A tryptophan sits on a helix in the middle of this binding site, with an arginine and a threonine just along from it and a lysine-bearing loop to one side. The site belongs to a winged helix-turn-helix domain-containing protein from the Terrabacteria group, and the binder is a 69-residue minibinder. All structures and outcomes here are predictions from a structural model, plausible but untested.

Target: MAIPDFQAFMYPFLILLKDKKEHSLQEAYSFLAEHFQLTDEEKEERLPSGKQLVYHNRIGWARTYLSKAGLLRIVRRATFVITESGQELINDPSINKLSKNDLLKYKGIQTFLKSKE

Starting binder: GNLSPAEVDNLMEDVWLAVEDGDFDEAVEVIARLLRHGGLSKHDEDAFPDPMKSDFRKALAIVEAERAQ

Backbone model:
């Protein structure tokens, strides 16, 4: 199985946070690698630069988009908690995944995307 | 001193978090550590979402200018 696109990580990322407690980025890496049953080879795959692991990078993209959408809040470096909006989203039984397009309605995402150079 | 691959991954994560948090002084500091011990390549910007690339480039340019002095 290939490493999922960053969009696929977004919903399960929020599931990690459903207990409303603080969670670390390292916990997110472990939880999501297990959730998608990433192989040892996939967990060692690096970006073309050779510096960052692919799955770390894609989870980082997911976290950034969730944070800008206001679905999680960063409480200190690499530590976050679900927001009320994030909780409402995962409590909605009609929602079981997220895409980048699903987030475009959030003002924080609109602002983030407009900060392009 | 060369950094291990795991240490480089951690430093890239630190750059990411510093840029996202708007902690520009921290981003400059971590980039300086990366340049001292492993360098950066043209692909490093590609790790970031487009809206974050500008801030990464600014921090890198500061470190490069300081090292050129």
């Amino acid at each position: 199985m290939a490493i999922p696109d960053f969009q696929a990580f977004m919903y399960p990322f929020l599931i990690l946070l459903k207990d409303k407690k603080e969670h670390s980025l390292q916990e997110a890496y472990s939880f999501l690698a297990e959730h998608f049953q990433l192989t040892d080879e996939e967990k060692e795959e690096r970006l073309p630069s050779g510096k960052q692991l692919v799955y770390h990078n894609r989870i980082g993209w997911a976290r950034t988009y969730l944070s800008k959408a206001g679905l999680l809040r960063i409480v200190r470096r690499a530590t976050f908690v679900i927001t009320e909006s994030g909780q409402e989203l995962i409590n909605d039984p009609s929602i079981n995944k997220l895409s980048k397009n699903d987030l475009l309605k959030y003002k924080g995402i609109q602002t983030f995307l407009k900060s392009k150079e | 001193g060369n950094l291990s691959p795991a240490e480089v991954d951690n430093l890239m994560e630190d750059v990411w978090l510093a840029v996202e948090d708007g902690d520009f002084d921290e981003a400059v500091e971590v980039i300086a550590r990366l340049l001292r011990h492993g360098g950066l390549s043209k692909h490093d910007e590609d790790a970031f979402p487009d809206p974050m690339k500008s801030d990464f480039r600014k921090a890198l340019a500061i470190v490069e200018a300081e090292r050129a002095q």

Substitutions are always in the binder. Each mutant is made from, and compared with, the reference: the best design so far.

Which way does predicted binding move with D14R+D21E? Both are in helix 1, where D14 grazes target R77 and D21 has no steady contact.

Result: Upward, by a large margin, and this becomes the reference. E21 rests on target I74, and binder E26 gains a salt bridge to R77. These may outweigh the like charges of R14 and R77, but neither substitution is tested alone.

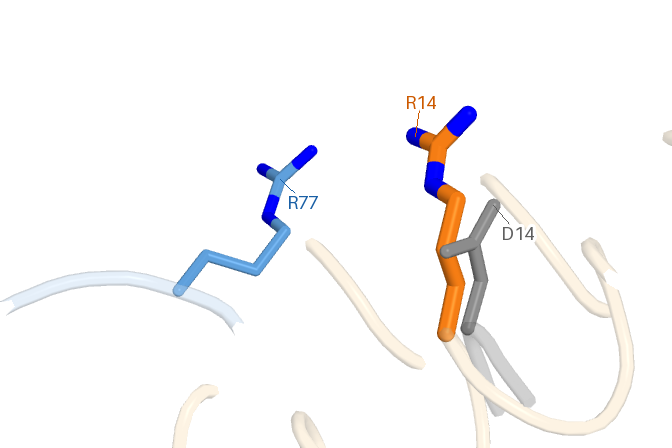
D14R beside target R77, with the old side chain gray, the new one orange and target residues blue. These views use one predicted model apiece and draw its polar contacts as dashes; some don't hold up in repeat predictions, and the text doesn't count them.

Does E13P+E20M bring stronger predicted binding? In helix 1, E13 touches target L25 and hydrogen-bonds to Y29, while E20 pairs with target R63 and hydrogen-bonds to T64.

Result: No, it weakens greatly, and the model cannot place the binder reliably. Proline probably disrupts the helix, and methionine cannot form a salt bridge.

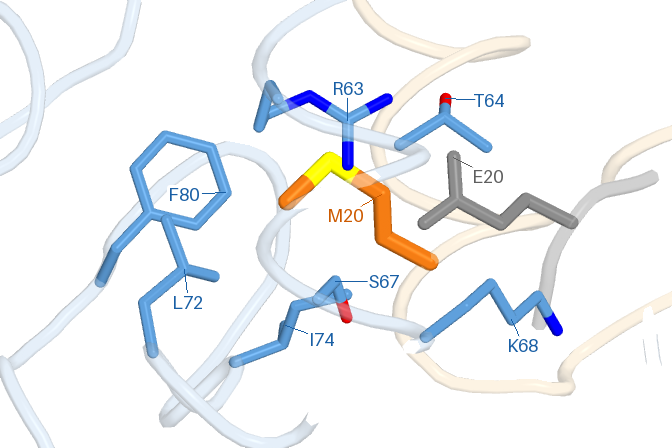
E20M overlaid on the reference pose, near target R63, T64 and S67.

Is R33K expected to bind more tightly? R33, in helix 2, makes no lasting contact with the target.

Result: No, predicted binding is essentially unchanged. Lysine keeps the charge and likewise stays clear of the interface.

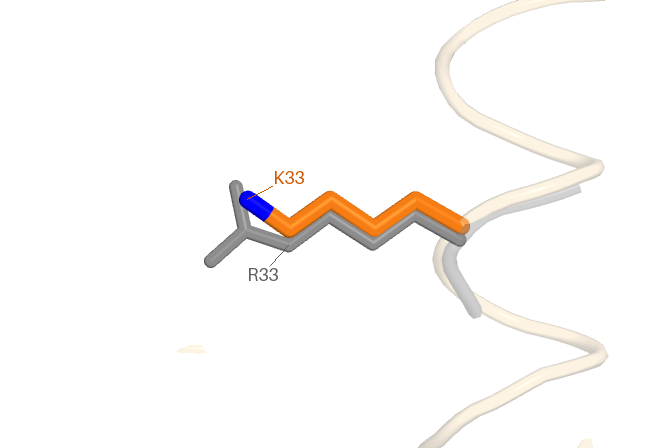
R33K, with no target residue near enough to show.

In which direction does D9E shift modelled binding? D9, in helix 1, hydrogen-bonds to target H56 and the backbone at K51 and L53, and touches Q52.

Result: No appreciable change. E9 gives up the backbone bonds but keeps Q52 and H56, which may be enough.

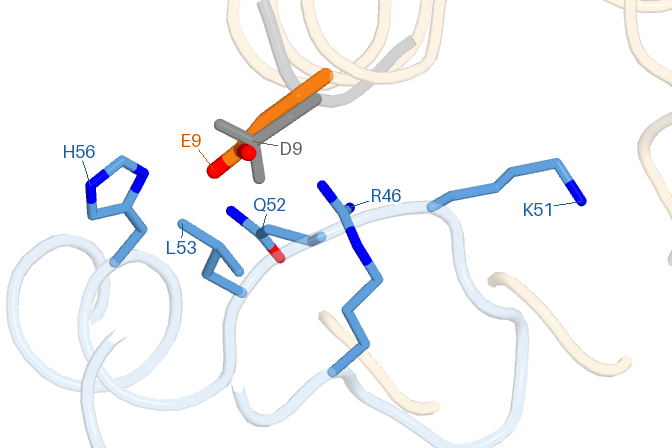
D9E beside target K51, Q52, L53 and H56.

Does F48H strengthen binding in the model? F48, in the loop before helix 3, only brushes target W61.

Result: No, predicted binding is far weaker, with no dependable placement. So light a contact does not explain this; perhaps the hydrophobic ring supports the binder's own loop.

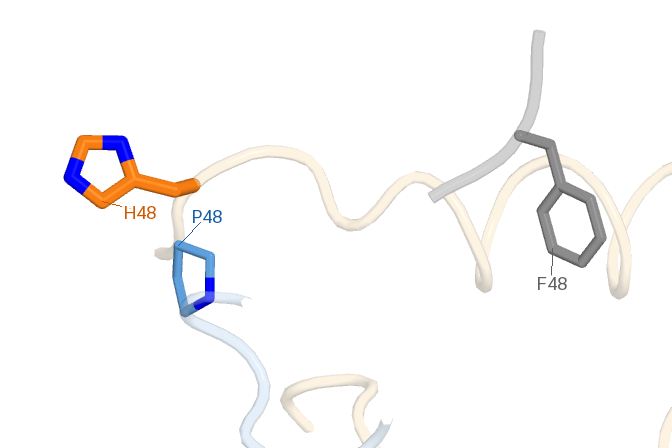
F48H overlaid on the reference pose, near target P48.

Is D9E+M12R+D44T predicted to bind more tightly? D9 holds target H56 and the loop before it, M12 in helix 1 lies against target K51, and loop residue D44 forms a salt bridge with that lysine.

Result: No, modelled binding is much weaker. The binder docks differently, and none of the new residues keeps a steady contact. Since D9E alone is tolerated, the likelier cause is adding a positive charge and removing a negative one beside K51.

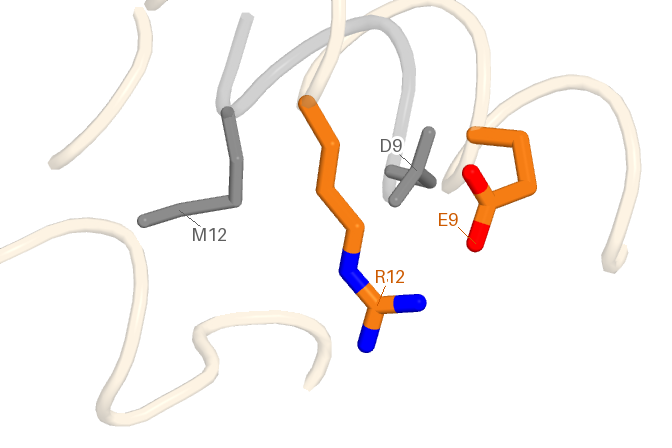
D9E and M12R, with the old binder overlaid on the new pose and no target residue in range.

Which way does E20R take predicted binding? E20 has its salt bridge to target R63 and hydrogen bond to T64.

Result: Steeply downward, and no convincing complex emerges. Reversing the charge presumably turns attraction to R63 into repulsion.

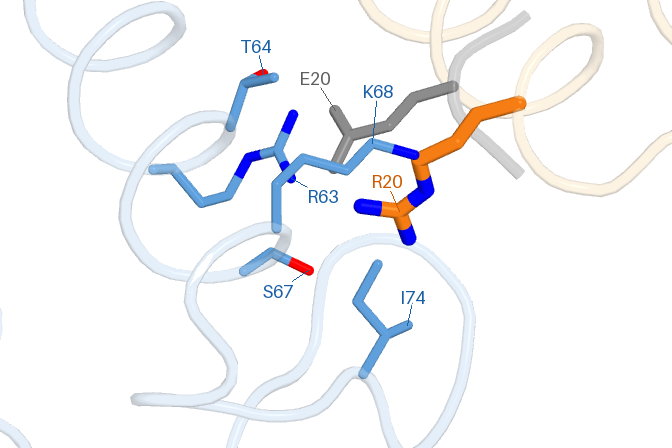
E20R overlaid on the reference pose, near target R63 and T64.

Does W16T+G39D+P51W yield stronger computed binding? W16, in helix 1, lies on target G60 and W61 and hydrogen-bonds to T64. Loop residue G39 skims target K51, and P51, in helix 3, rests on target F112 and L113.

Result: Yes, predicted binding is plainly stronger, making this the reference. The binder shifts, and T16 touches W61 and hydrogen-bonds to R63. D39 pairs with K51, while W51 spreads across target W61, Y65, F112, L113 and K116. This mutant alone cannot apportion the credit.

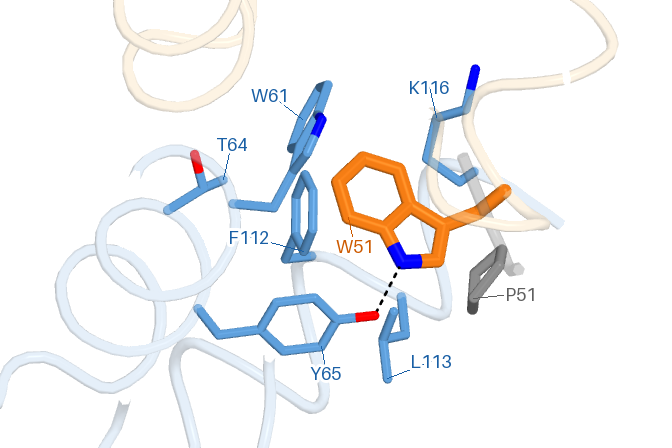
P51W among target W61, Y65, F112, L113 and K116, with the old binder overlaid on the new pose.

Should P5F+E20R+F24M bind more tightly in the model? P5, early in helix 1, grazes target R46. E20 now bonds to target R63, T64, S67 and K68, and F24 in helix 2 sits against target F112 and K116.

Result: No, predicted binding is far weaker. F5 reaches R46 and K51, but M24 loses contact, and R20 turns to target I74 while keeping only the backbone bond to K68. The charge reversal, already costly alone, probably contributes.

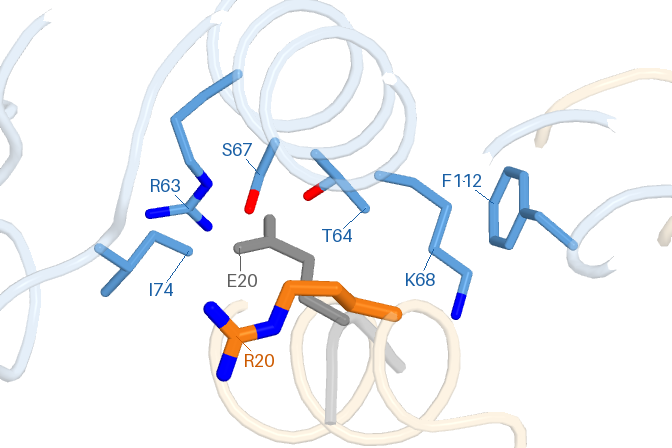
E20R near target R63, T64, K68 and I74.

How does predicted binding respond to E13D+F48H? E13 touches target L25, pairs with R63 and hydrogen-bonds to the A78 backbone. F48 now leans on target W61.

Result: It deteriorates sharply. The shorter D13 keeps L25 and the salt bridge but misses A78, and H48 only skims W61. Given its earlier effect, F48H could account for the drop by itself.

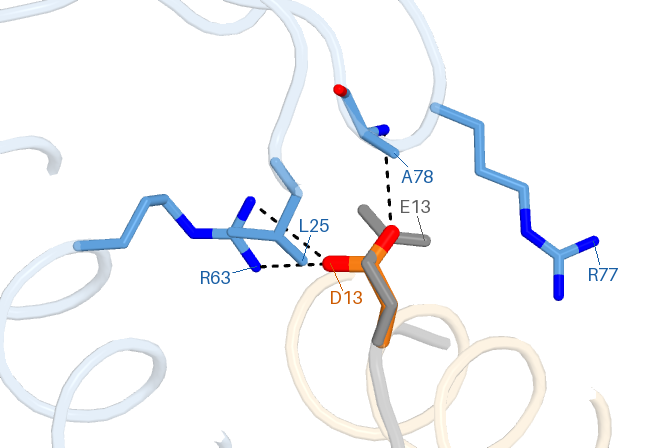
D13 replacing E13 near target L25, R63, R77 and A78.

Does V8E+D44V+F48H bring stronger modelled binding? V8, in helix 1, touches target K51 and Q52. D44 now hydrogen-bonds to target S49, and F48 contacts W61.

Result: No, predicted binding falls greatly, and placement becomes uncertain. Valine cannot make the aspartate's side-chain hydrogen bonds, but F48H obscures the cost of the other substitutions.

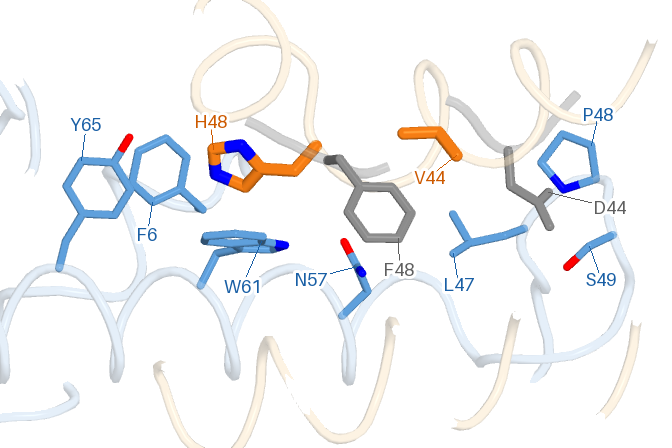
D44V and F48H near target L47, S49 and W61.

Is D9Q+V19Q expected to bind more tightly? In helix 1, D9 hydrogen-bonds to target Q52 and H56, and V19 meets target F112.

Result: No, it is predicted to bind much more weakly, without a reliable docking position. Position 9 may need an acid, or the larger, polar Q19 may fit poorly against F112.

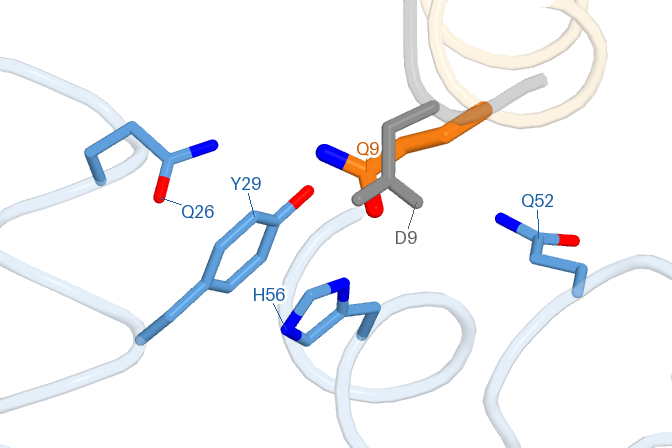
D9Q near target Y29, Q52 and H56.

In which direction does W51P move computed binding? W51 covers target W61, F112 and L113 and hydrogen-bonds to Y65 and K116.

Result: Plainly upward, so the restored proline joins the reference. P51 touches just F112, L113 and K116, but binder V15 now reaches W61, and V19 reaches T64 and K68. Removing bulk may let helix 1 settle closer, and the earlier gain apparently came despite W51.

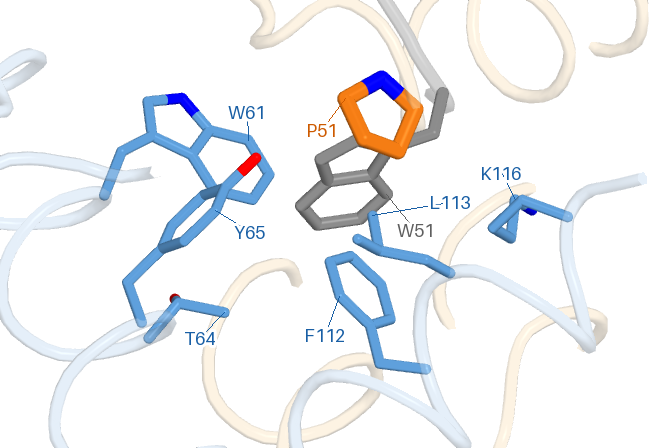
W51P near target W61, Y65, F112, L113 and K116.

Does E13K+D39W+D55S strengthen predicted binding? Each original acid forms salt bridges: E13 with target R63 and R77, D39 with target K51, and D55, in helix 3, with target K116.

Result: No, it weakens greatly, and the model finds no trustworthy arrangement. Stripping these acids and putting lysine beside arginines probably spoils the charge match.

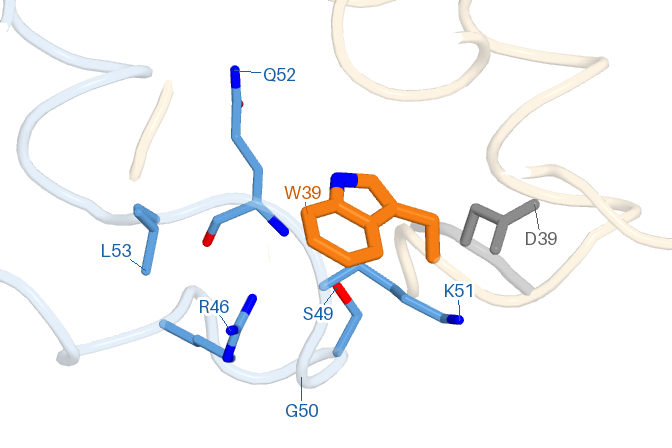
D39W overlaid on the reference pose, near target S49, K51 and Q52.

Does the model have E20F+M52Y+D55T binding more tightly? E20 grips target R63 and T64. In helix 3, M52 lies on target W61 and F112, and D55 pairs with K116.

Result: No, predicted binding is far weaker. Y52 adds target Y65 and a hydrogen bond to K68, but F20 merely rests on S67 and K68, and T55 loses touch. The new contacts seemingly cannot replace the salt bridges.

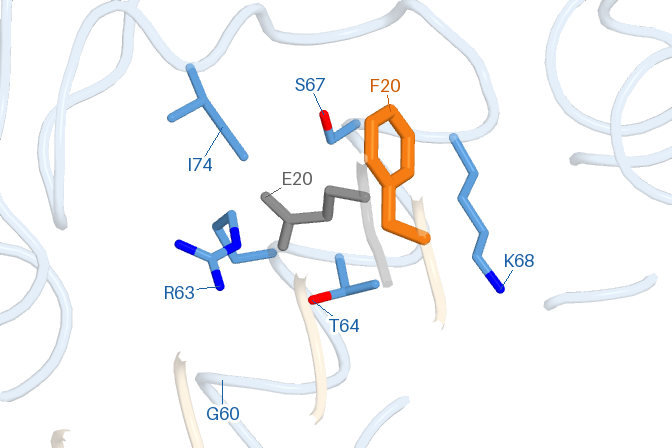
E20F near target R63, T64, S67 and K68.

Which way does D39G shift predicted binding? D39 pairs with target K51 and makes a backbone hydrogen bond with S49.

Result: Neither way, so D39 stays. G39 hardly reaches either residue, though binder S41 gains contact with S49. This salt bridge looks dispensable, leaving W16T as the likely source of the gain from W16T+G39D+P51W.

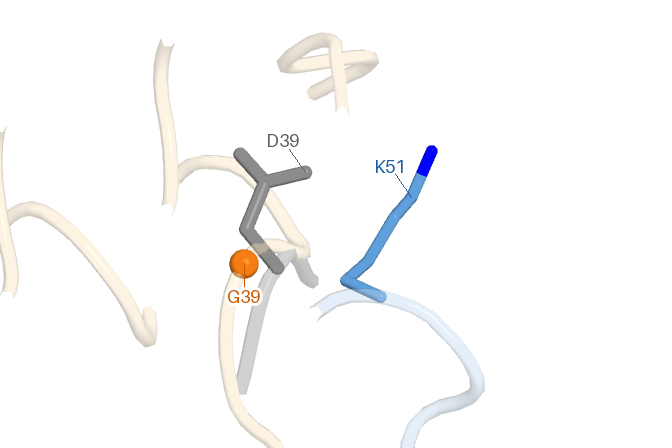
D39G beside target K51.

Does E20Y+F24S give stronger binding in the prediction? E20 bonds to target R63 and T64, and F24 covers target F112 and K116.

Result: No, modelled binding is much weaker. Y20 lies on target S67 and I74 without the R63 pairing, and S24 keeps only a hydrogen bond to K116. Binder V15 and V19 also leave W61, suggesting that helix 1 loosens.

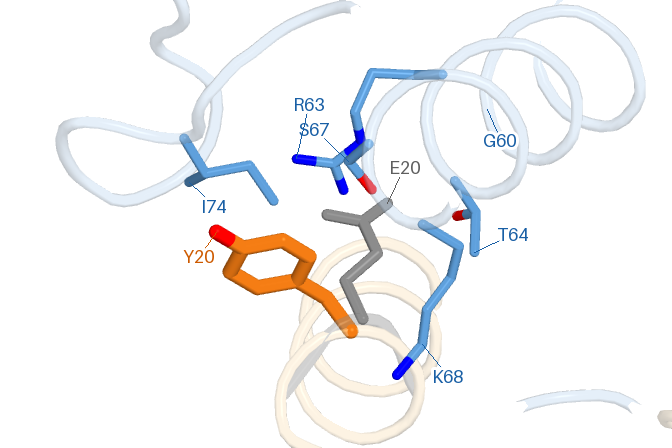
E20Y near target R63, T64, S67 and I74.

Is D44P+A47G+F48D predicted to bind more tightly? In this loop, D44 bonds to target S49, A47 touches target L47 and bonds through its backbone to N57 and W61, and F48 leans on W61.

Result: No, computed binding is far weaker, and the binder's position is unresolved. Proline may distort the loop, and aspartate is probably a poor substitute for a hydrophobic ring.

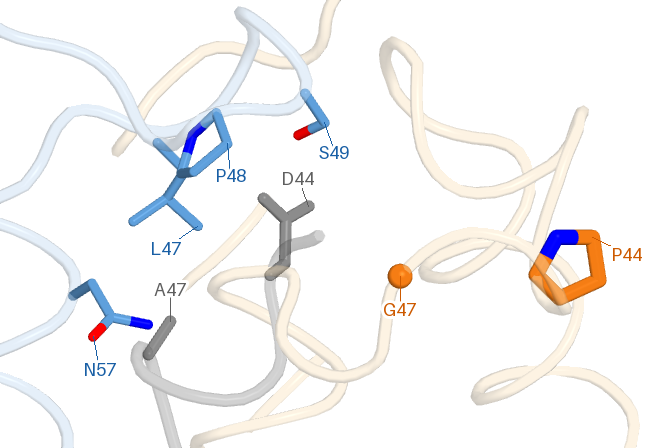
D44P and A47G overlaid on the reference pose, near target L47, P48, S49 and N57.

How does modelled binding change with R14D+H43E+A47G? R14 grazes target R77, loop residue H43 grazes target P48, and A47 makes its backbone bonds to N57 and W61.

Result: It holds about level, and the reference stands. D14 pairs with R77, E43 rests on P48, and G47 keeps the backbone bonds, which need no side chain. Unless the effects cancel, R14 is not essential, hinting that D21E drove the first gain.

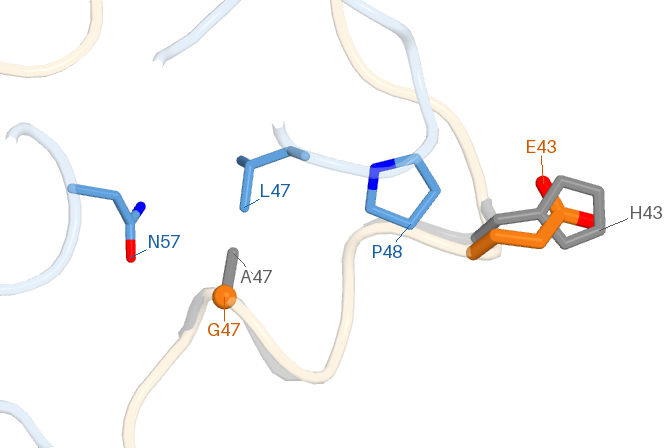
A47G and H43E near target L47, P48 and N57.

The best design overall carries D14R+W16T+D21E+G39D and is predicted to bind far better than the start, with a confidently modelled interface.

Final binder: GNLSPAEVDNLMERVTLAVEEGDFDEAVEVIARLLRHGDLSKHDEDAFPDPMKSDFRKALAIVEAERAQ

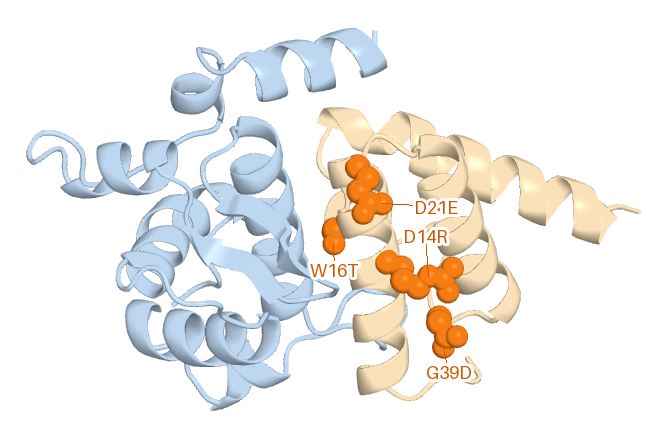
The whole final complex, with the target pale blue, the binder pale orange and side chains that differ from the start as orange spheres.

What does this target want from a binder? The predictions favor acids facing its basic residues, above all E20 against target R63 and T64: every mutant replacing it fares far worse. E13 near R63 and R77, D44 at S49 and D55 at K116 also look worth keeping, though they change only alongside other substitutions. An acid suits position 9, facing target H56.

Around target W61 and F112, the predictions favor hydrophobic contact from binder V15, V19, F24, F48 and M52, with compact threonine at 16 and proline at 51. Positions 33 and 39, and probably 14, 43 and 47, allow some latitude. The changes to avoid are positive charge facing R63, polar replacements for F48, and tryptophan at 51 or, probably, 16, where a large ring adds bulk without improving predicted binding.